# Designing a minibinder for a halobacterial copper-binding protein

The site on this plastocyanin/azurin family copper-binding protein from Halobacteria poses a mixed chemical problem. A strand edge offers backbone hydrogen bonds, small hydrophobic side chains lie alongside it, and nearby carboxylates are costly to shield from water without a partner.

Target sequence: MAQETVKMEEYSFDPVRKTVSPDTAVVWKNVGSASHVVDSVQFHDVADQWQLRTQVLRSGDSAVYEFSEEGIYEYYCGLQGEDMCGVVLVGDVSLSKRLPCE

Starting binder, 76 residues: QRRRRIEVLSFETRRARSKSGREIVIATFTLVDEDGRRLVGQSQRDVADAAEERLAVARMRAEAAEYFARALESLQ

Here is the predicted structure of the unmutated complex.
Amino acid sequence: MAQETVKMEEYSFDPVRKTVSPDTAVVWKNVGSASHVVDSVQFHDVADQWQLRTQVLRSGDSAVYEFSEEGIYEYYCGLQGEDMCGVVLVGDVSLSKRLPCE
Amino acid sequence: QRRRRIEVLSFETRRARSKSGREIVIATFTLVDEDGRRLVGQSQRDVADAAEERLAVARMRAEAAEYFARALESLQ
């Protein structure tokens, strides 16, 4: 299965917007010193509902989620709030609206 | 030959239906390495019957370890 990485830096996901094909595993890797979480959310009505609520990820920890279906999957760090957020765009989809962290 | 030691702290599965209505198995897991770093995650596979489910679960467990190994080898 294809694997793509999103970095969790001190107070940001890098990149904020990550486009992948269906059947791609996305790994969030905490490369900073602060603890973070990845919490699913639906900021916009056009985005999909989904379920991810990770345990606390300390420096060096990772989380993984396999995306099997096309869609718009929004998330944020519940420890930092909506100013630290991101989106995984799976397949031939786009999000024209701004995220809270943009 | 020295290899990273990866242990499975938890690995739970459940049956579900995908967004498009296919029968799937969902795995939720936590792995840890010898230095205490963790990988937490969720994966899924299409399944048709109990025999296919058992094989799918075995593959998902192996793939989780591969995800972790790759994440640990990442140079930043």

All structures and effects were computed by structure prediction, not measured. Each design made several simultaneous changes to the current lead, initially the starting binder, so explanations are inferences.

## The paired strand

Carrying Arg38→Lys, Leu39→Tyr and Glu63→Asn, the binder was predicted to bind far more weakly than the current lead. In the binder's third strand, which pairs with the target, Lys38 kept its backbone hydrogen bonds, but the bulky Tyr39 lost contact with target Ala63. Asn63, in the helix, removed a charge clash with target Glu66, evidently without compensating.

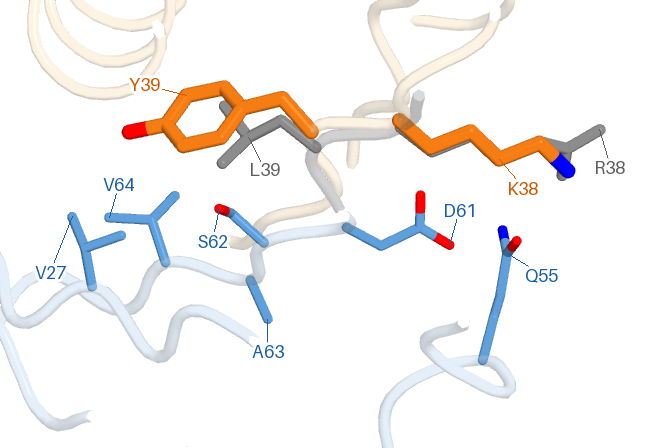
Arg38→Lys and Leu39→Tyr near target Asp61, Ser62, Ala63 and Val64, with old side chains gray, new ones orange and target residues blue. The close-ups each come from a single predicted structure, whose polar contacts are dashed; the discussion ignores those that don't recur across predictions.

Arg38→Met, Leu39→Gly and Gln42→Glu left a much weaker predicted binder. Positions 38 and 42 still paired with the target backbone. Gly39, however, gave up leucine's packing against target Ala63 and Val64, and glycine also tends to destabilize strands.

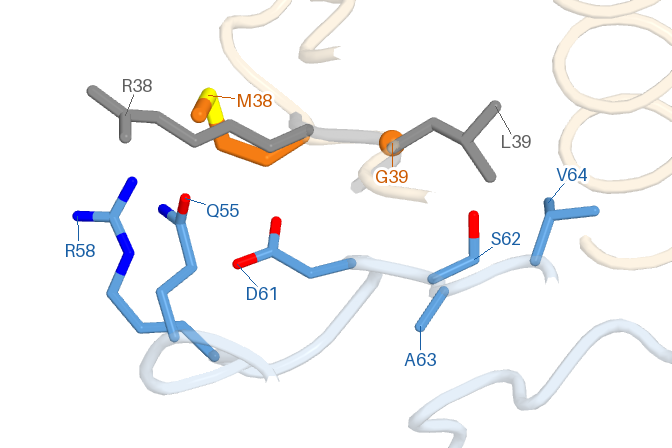
Arg38→Met and Leu39→Gly beside target Asp61 to Val64.

With Ser20→Arg, Gly41→Val and Ser43→Lys, predicted binding was greatly diminished. The complex could not be placed reliably, leaving the cause uncertain. Loop residue Ser20 had hydrogen-bonded to target Glu69, while strand residues 41 and 43 had faced target Val64 and Glu66, where larger side chains may not fit.

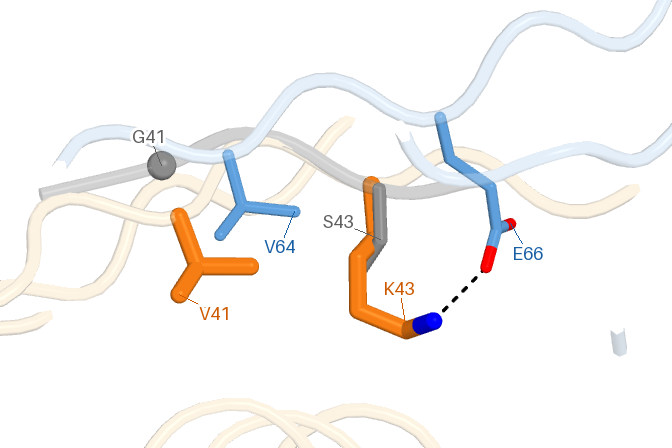
Ser43→Lys and Gly41→Val near target Val64 and Glu66.

## The helix and the contacts with the acidic loop

Carrying Thr30→Val, Arg70→Gln and Gln76→Asp, the binder was essentially unchanged in predicted binding. Val30, in the second strand, lost threonine's hydrogen bond to target Gln55, suggesting that it was dispensable. Gln70 still lay against target Gln3, and the terminal residue remained free of lasting contacts.

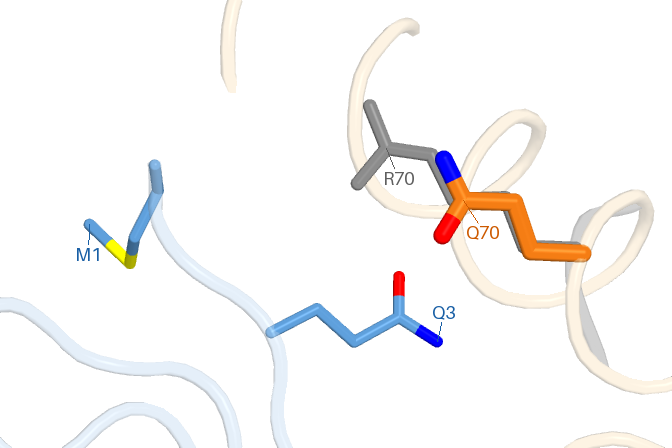
Arg70→Gln beside target Met1 and Gln3.

Arg22→Phe, Phe29→Met and Ser74→Ala made the binder far weaker in the prediction, with no dependable binding arrangement. The original residues had supplied a salt bridge to target Glu69, packing against target Val64 and a backbone hydrogen bond to target Lys29, respectively. Their contributions could not be separated.

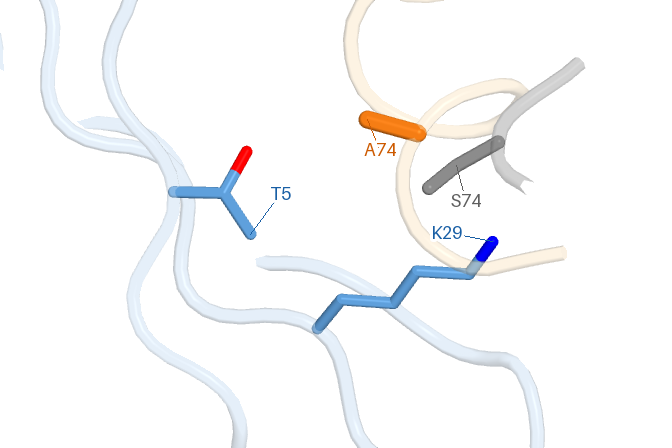
Ser74→Ala, overlaid on the earlier design's pose, near target Thr5 and Lys29.

In the design with Arg22→Asn, Arg38→Tyr and Tyr67→Asn, computed binding fell sharply. Tyr38 preserved strand pairing, but Asn22 lost the salt bridge to target Glu69. The helix's Tyr67 had covered target Gln3, Ala25, Val64 and Glu66; asparagine offered hydrogen bonds without the ring's nonpolar surface.

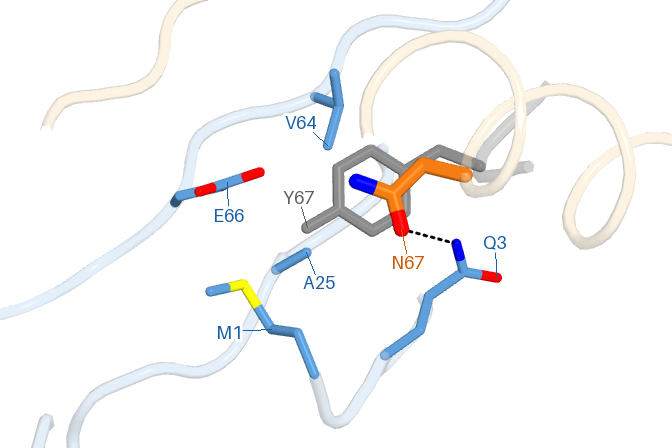
Tyr67→Asn among target Gln3, Ala25, Val64 and Glu66.

Carrying Ser18→Asp, Arg45→Tyr and Val47→Pro, the binder was severely impaired in modelled binding. Asp18, in the first strand, replaced a hydrogen bond to target Glu69 with an adjacent negative charge, and Arg22's salt bridge there vanished. Tyr45 forfeited another, to target Glu66, while position 47 stayed off the interface. Charge complementarity probably suffered.

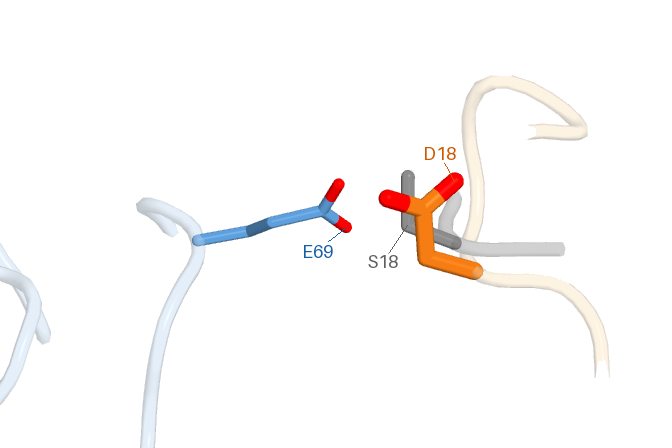
Ser18→Asp beside target Glu69.

## Where the strand and helix meet the target's sheet

Arg38→Lys, Leu39→Met and Ser43→Ala yielded a stronger predicted binder, which became the current lead. Flexible Met39 reached target Val27 while retaining target Ser62 and Val64, plausibly filling the hydrophobic patch better. Lys38 avoided arginine's close approach to target Arg58, and Ala43 still rested against target Glu66. Lys38 had also appeared in the first design, so it did not guarantee a gain.

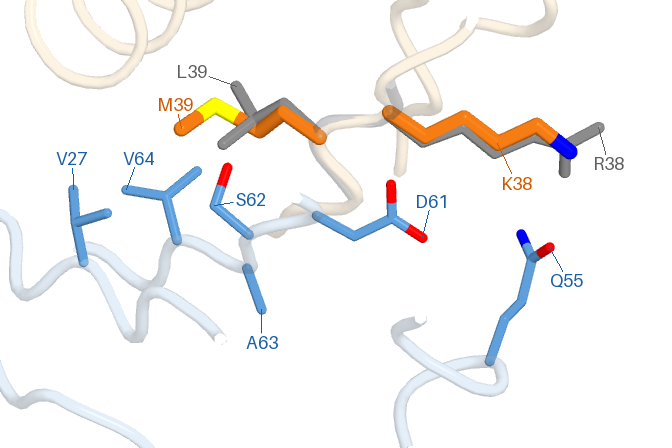
Leu39→Met and Arg38→Lys near target Val27, Asp61, Ser62 and Val64.

With Ser18→Lys, Ala43→Arg and Ala71→Met, predicted binding was greatly diminished, although Arg43 formed a salt bridge with target Glu66. Lys18 lost serine's hydrogen bond to target Glu69, and Met71 pressed against target Gln3. The added bulk may have shifted the binder, since Met39 left target Val27 and Tyr67 left target Ala25.

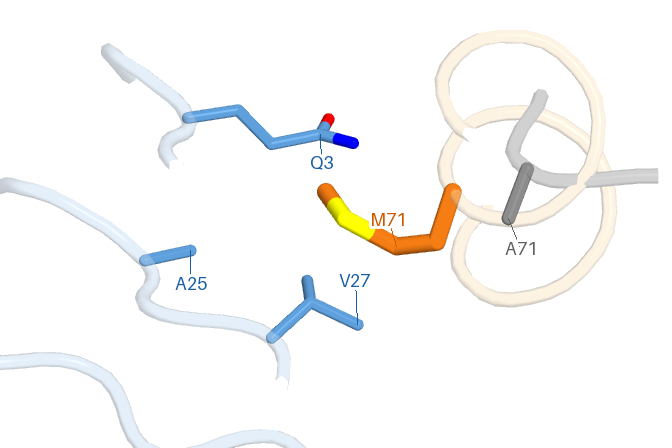
Ala71→Met near target Gln3, Ala25 and Val27, with the old binder overlaid on the new pose.

Carrying Arg22→Asp, Gln44→Lys and Tyr67→Gln, the binder was predicted to bind less well than the current lead. Asp22 could not pair with target Glu69, and Lys44 traded a hydrogen bond to target Ser68 for one to target Tyr65. Gln67 gained polar contacts at the target's amino terminus but no longer reached its Val64 or Glu66.

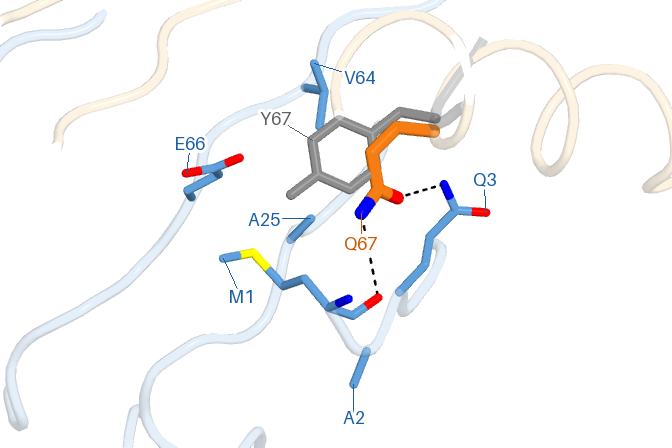
Tyr67→Gln among target Met1, Gln3, Ala25, Val64 and Glu66.

Gln44→Ser, Ala71→Thr and Leu75→Asp gave a stronger predicted binder and were carried forward as the current lead. Ser44 exchanged the bond to target Ser68 for a backbone hydrogen bond to target Glu66. Where alanine had made only glancing contact, Thr71 hydrogen-bonded to target Gln3 and Lys29 and nestled against target Val27. Asp75 replaced packing at target Gly60 with a salt bridge to target Lys29. The helix thus appeared better anchored.

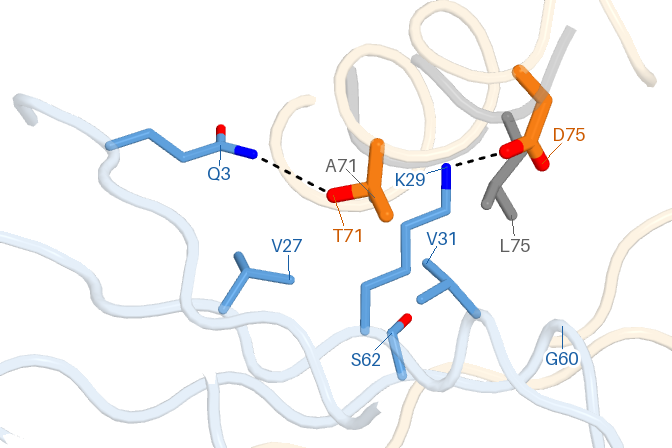
Ala71→Thr and Leu75→Asp near target Gln3, Val27, Lys29 and Gly60.

In the design with Arg22→Glu, Ala43→Arg and Arg70→Tyr, computed binding dropped steeply. Arg43 again paired with target Glu66, but Ser44's backbone bond to that residue disappeared. Glu22 surrendered the salt bridge to target Glu69, and Tyr70 touched target Gln3 without arginine's hydrogen bond.

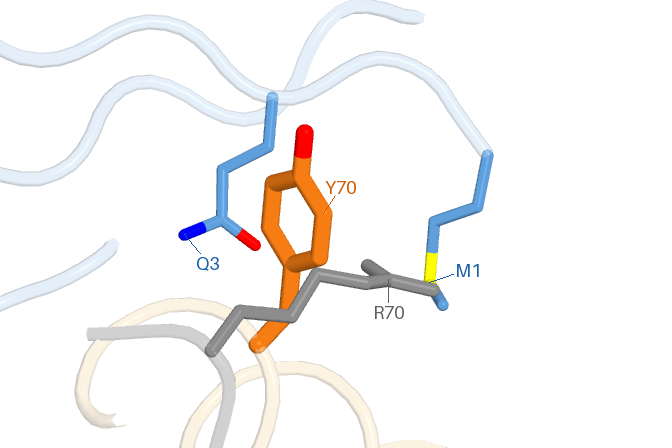
Arg70→Tyr beside target Met1 and Gln3.

Carrying Arg37→Leu, Lys38→Thr and Ser74→Trp, the binder roughly matched the current lead in predicted binding and did not replace it. Leu37 settled against target Gly60, and Thr38 kept the strand pairing while adding a hydrogen bond to target Asp61. Trp74 exchanged a hydrogen bond to target Lys29 for packing against target Lys7 and Lys29. These peripheral positions appeared tolerant.

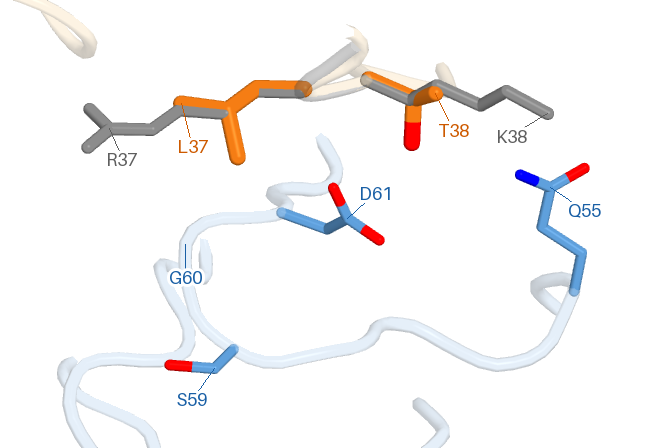
Lys38→Thr and Arg37→Leu near target Gly60 and Asp61.

## The binder's loop and the surface around target Val64

Lys19→Gln, Arg22→Gly and Phe68→Tyr left a weaker predicted binder. Loop residue Lys19 had formed a salt bridge with target Asp48 and hydrogen bonds with target Glu69, Glu70 and Tyr73; neutral glutamine merely grazed Glu69. Gly22 removed another salt bridge to this acidic region, while position 68 remained marginal.

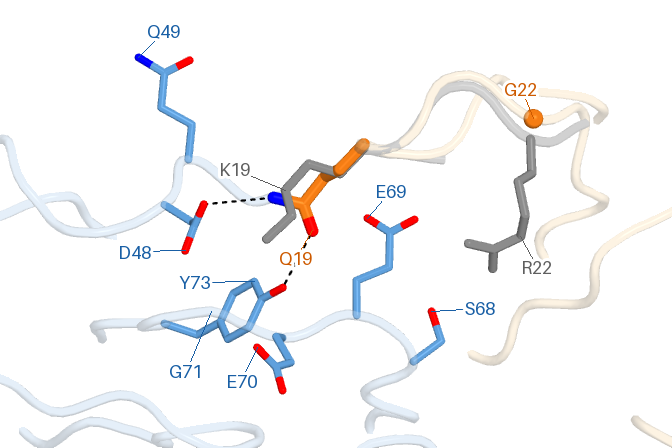
Lys19→Gln and Arg22→Gly near target Asp48, Glu69, Glu70 and Tyr73.

With Phe29→Tyr, Met39→Val and Glu63→Arg, predicted binding was much diminished. Tyr29 and the shorter Val39 both drew back from target Val64, and Val39 missed target Val27, probably leaving the patch poorly covered. Arg63 lost glutamate's hydrogen bond to target Met1 and formed no salt bridge with target Glu66.

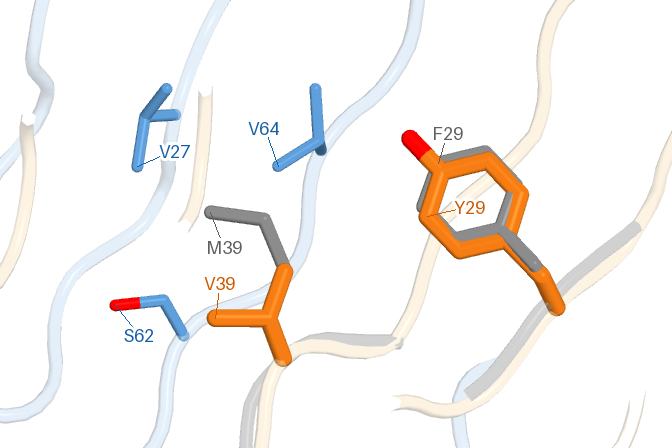
Met39→Val and Phe29→Tyr near target Val27, Ser62 and Val64.

Carrying Arg22→Met, Tyr67→Asn and Phe68→Gln, the binder was heavily impaired in modelled binding. Met22 lost the salt bridge to target Glu69. Asn67 hydrogen-bonded to target Gln3 but abandoned the ring's broad packing, and Gln68 lost a faint contact with target Ser62.

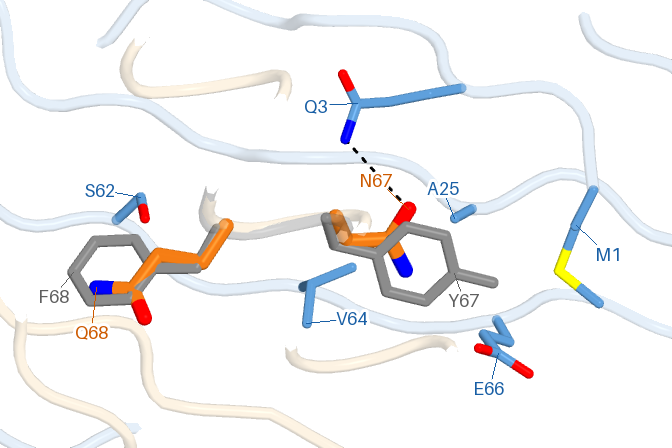
Tyr67→Asn and Phe68→Gln near target Gln3, Ala25, Ser62 and Val64.

Lys19→Arg, Ala43→Phe and Arg70→Met made the binder weaker in the prediction. Arg19 kept much of lysine's network and added a salt bridge to target Glu69, while Met70 lost the hydrogen bond to target Gln3. Phe43 lay against target Val64 and Glu66 and may have crowded the latter, which lost its bonds to binder Ser44 and Tyr67.

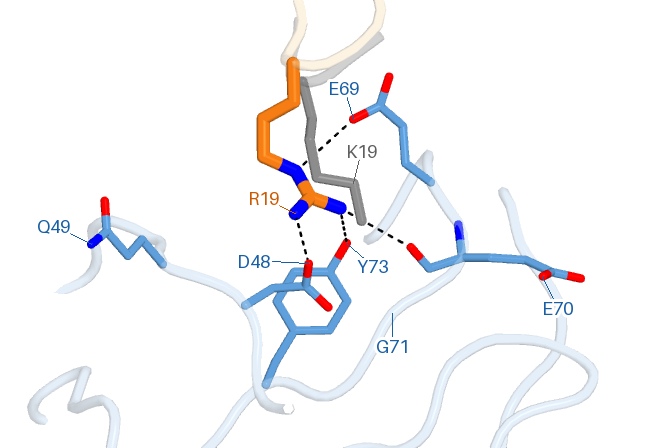
Lys19→Arg among target Asp48, Glu69, Glu70 and Tyr73.

In the design with Glu63→Asp, Tyr67→Phe and Ser74→Met, computed binding was greatly reduced. The shorter Asp63 no longer reached target Met1, and Met74 lost touch with target Lys29. Phe67 lacked the hydroxyl bond to target Glu66 and no longer covered target Val64, suggesting that a ring alone was insufficient.

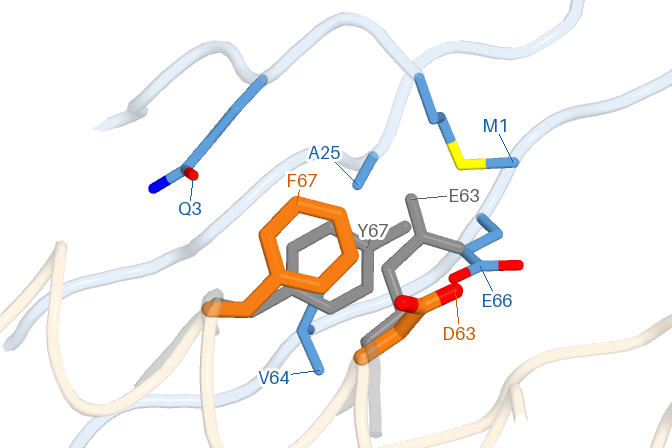
Tyr67→Phe and Glu63→Asp near target Met1, Gln3, Val64 and Glu66.

## What the target wants from a binder

The best design combined Arg38→Lys, Leu39→Met, Ser43→Ala, Gln44→Ser, Ala71→Thr and Leu75→Asp. It had a confidently modelled interface and was predicted to bind far better than the starting binder.

Final sequence: QRRRRIEVLSFETRRARSKSGREIVIATFTLVDEDGRKMVGQASRDVADAAEERLAVARMRAEAAEYFARTLESDQ

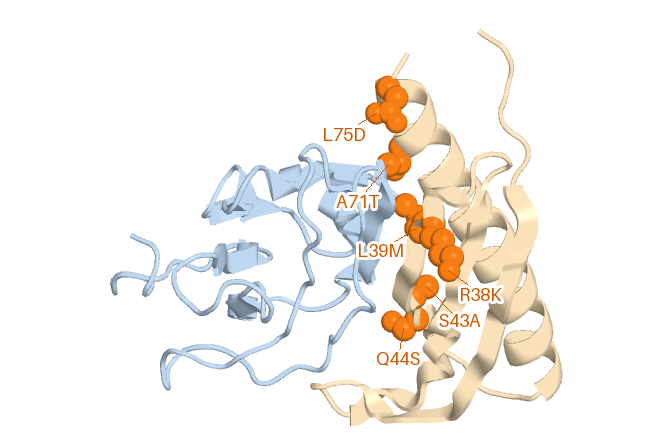
The final complex, with the target pale blue, the binder pale orange and side chains that differ from the start as orange spheres.

Although no change was tested alone, the predictions favor a binder strand, residues 38 to 44, hydrogen-bonded along target Asp61 to Glu66. Position 38 works mainly through its backbone and accepts lysine or threonine. Position 39 appears to need a long, flexible hydrophobic side chain, with methionine covering target Val27 and Val64 beside binder Phe29. Position 43 is best kept small.

Along the helix, the predictions favor Tyr67 for combined packing and hydrogen bonding, Glu63 reaching target Met1, a compact Thr71, and Asp75 opposite target Lys29. Facing the target's acidic residues, they favor positive charge from Lys19, Arg22 and Arg45, supported by the hydroxyls of Ser18 and Ser20.

They disfavor acidic residues near target Glu69, replacing Arg22 or Tyr67, glycine, valine or tyrosine at position 39, and bulk at position 43, even when it adds a salt bridge.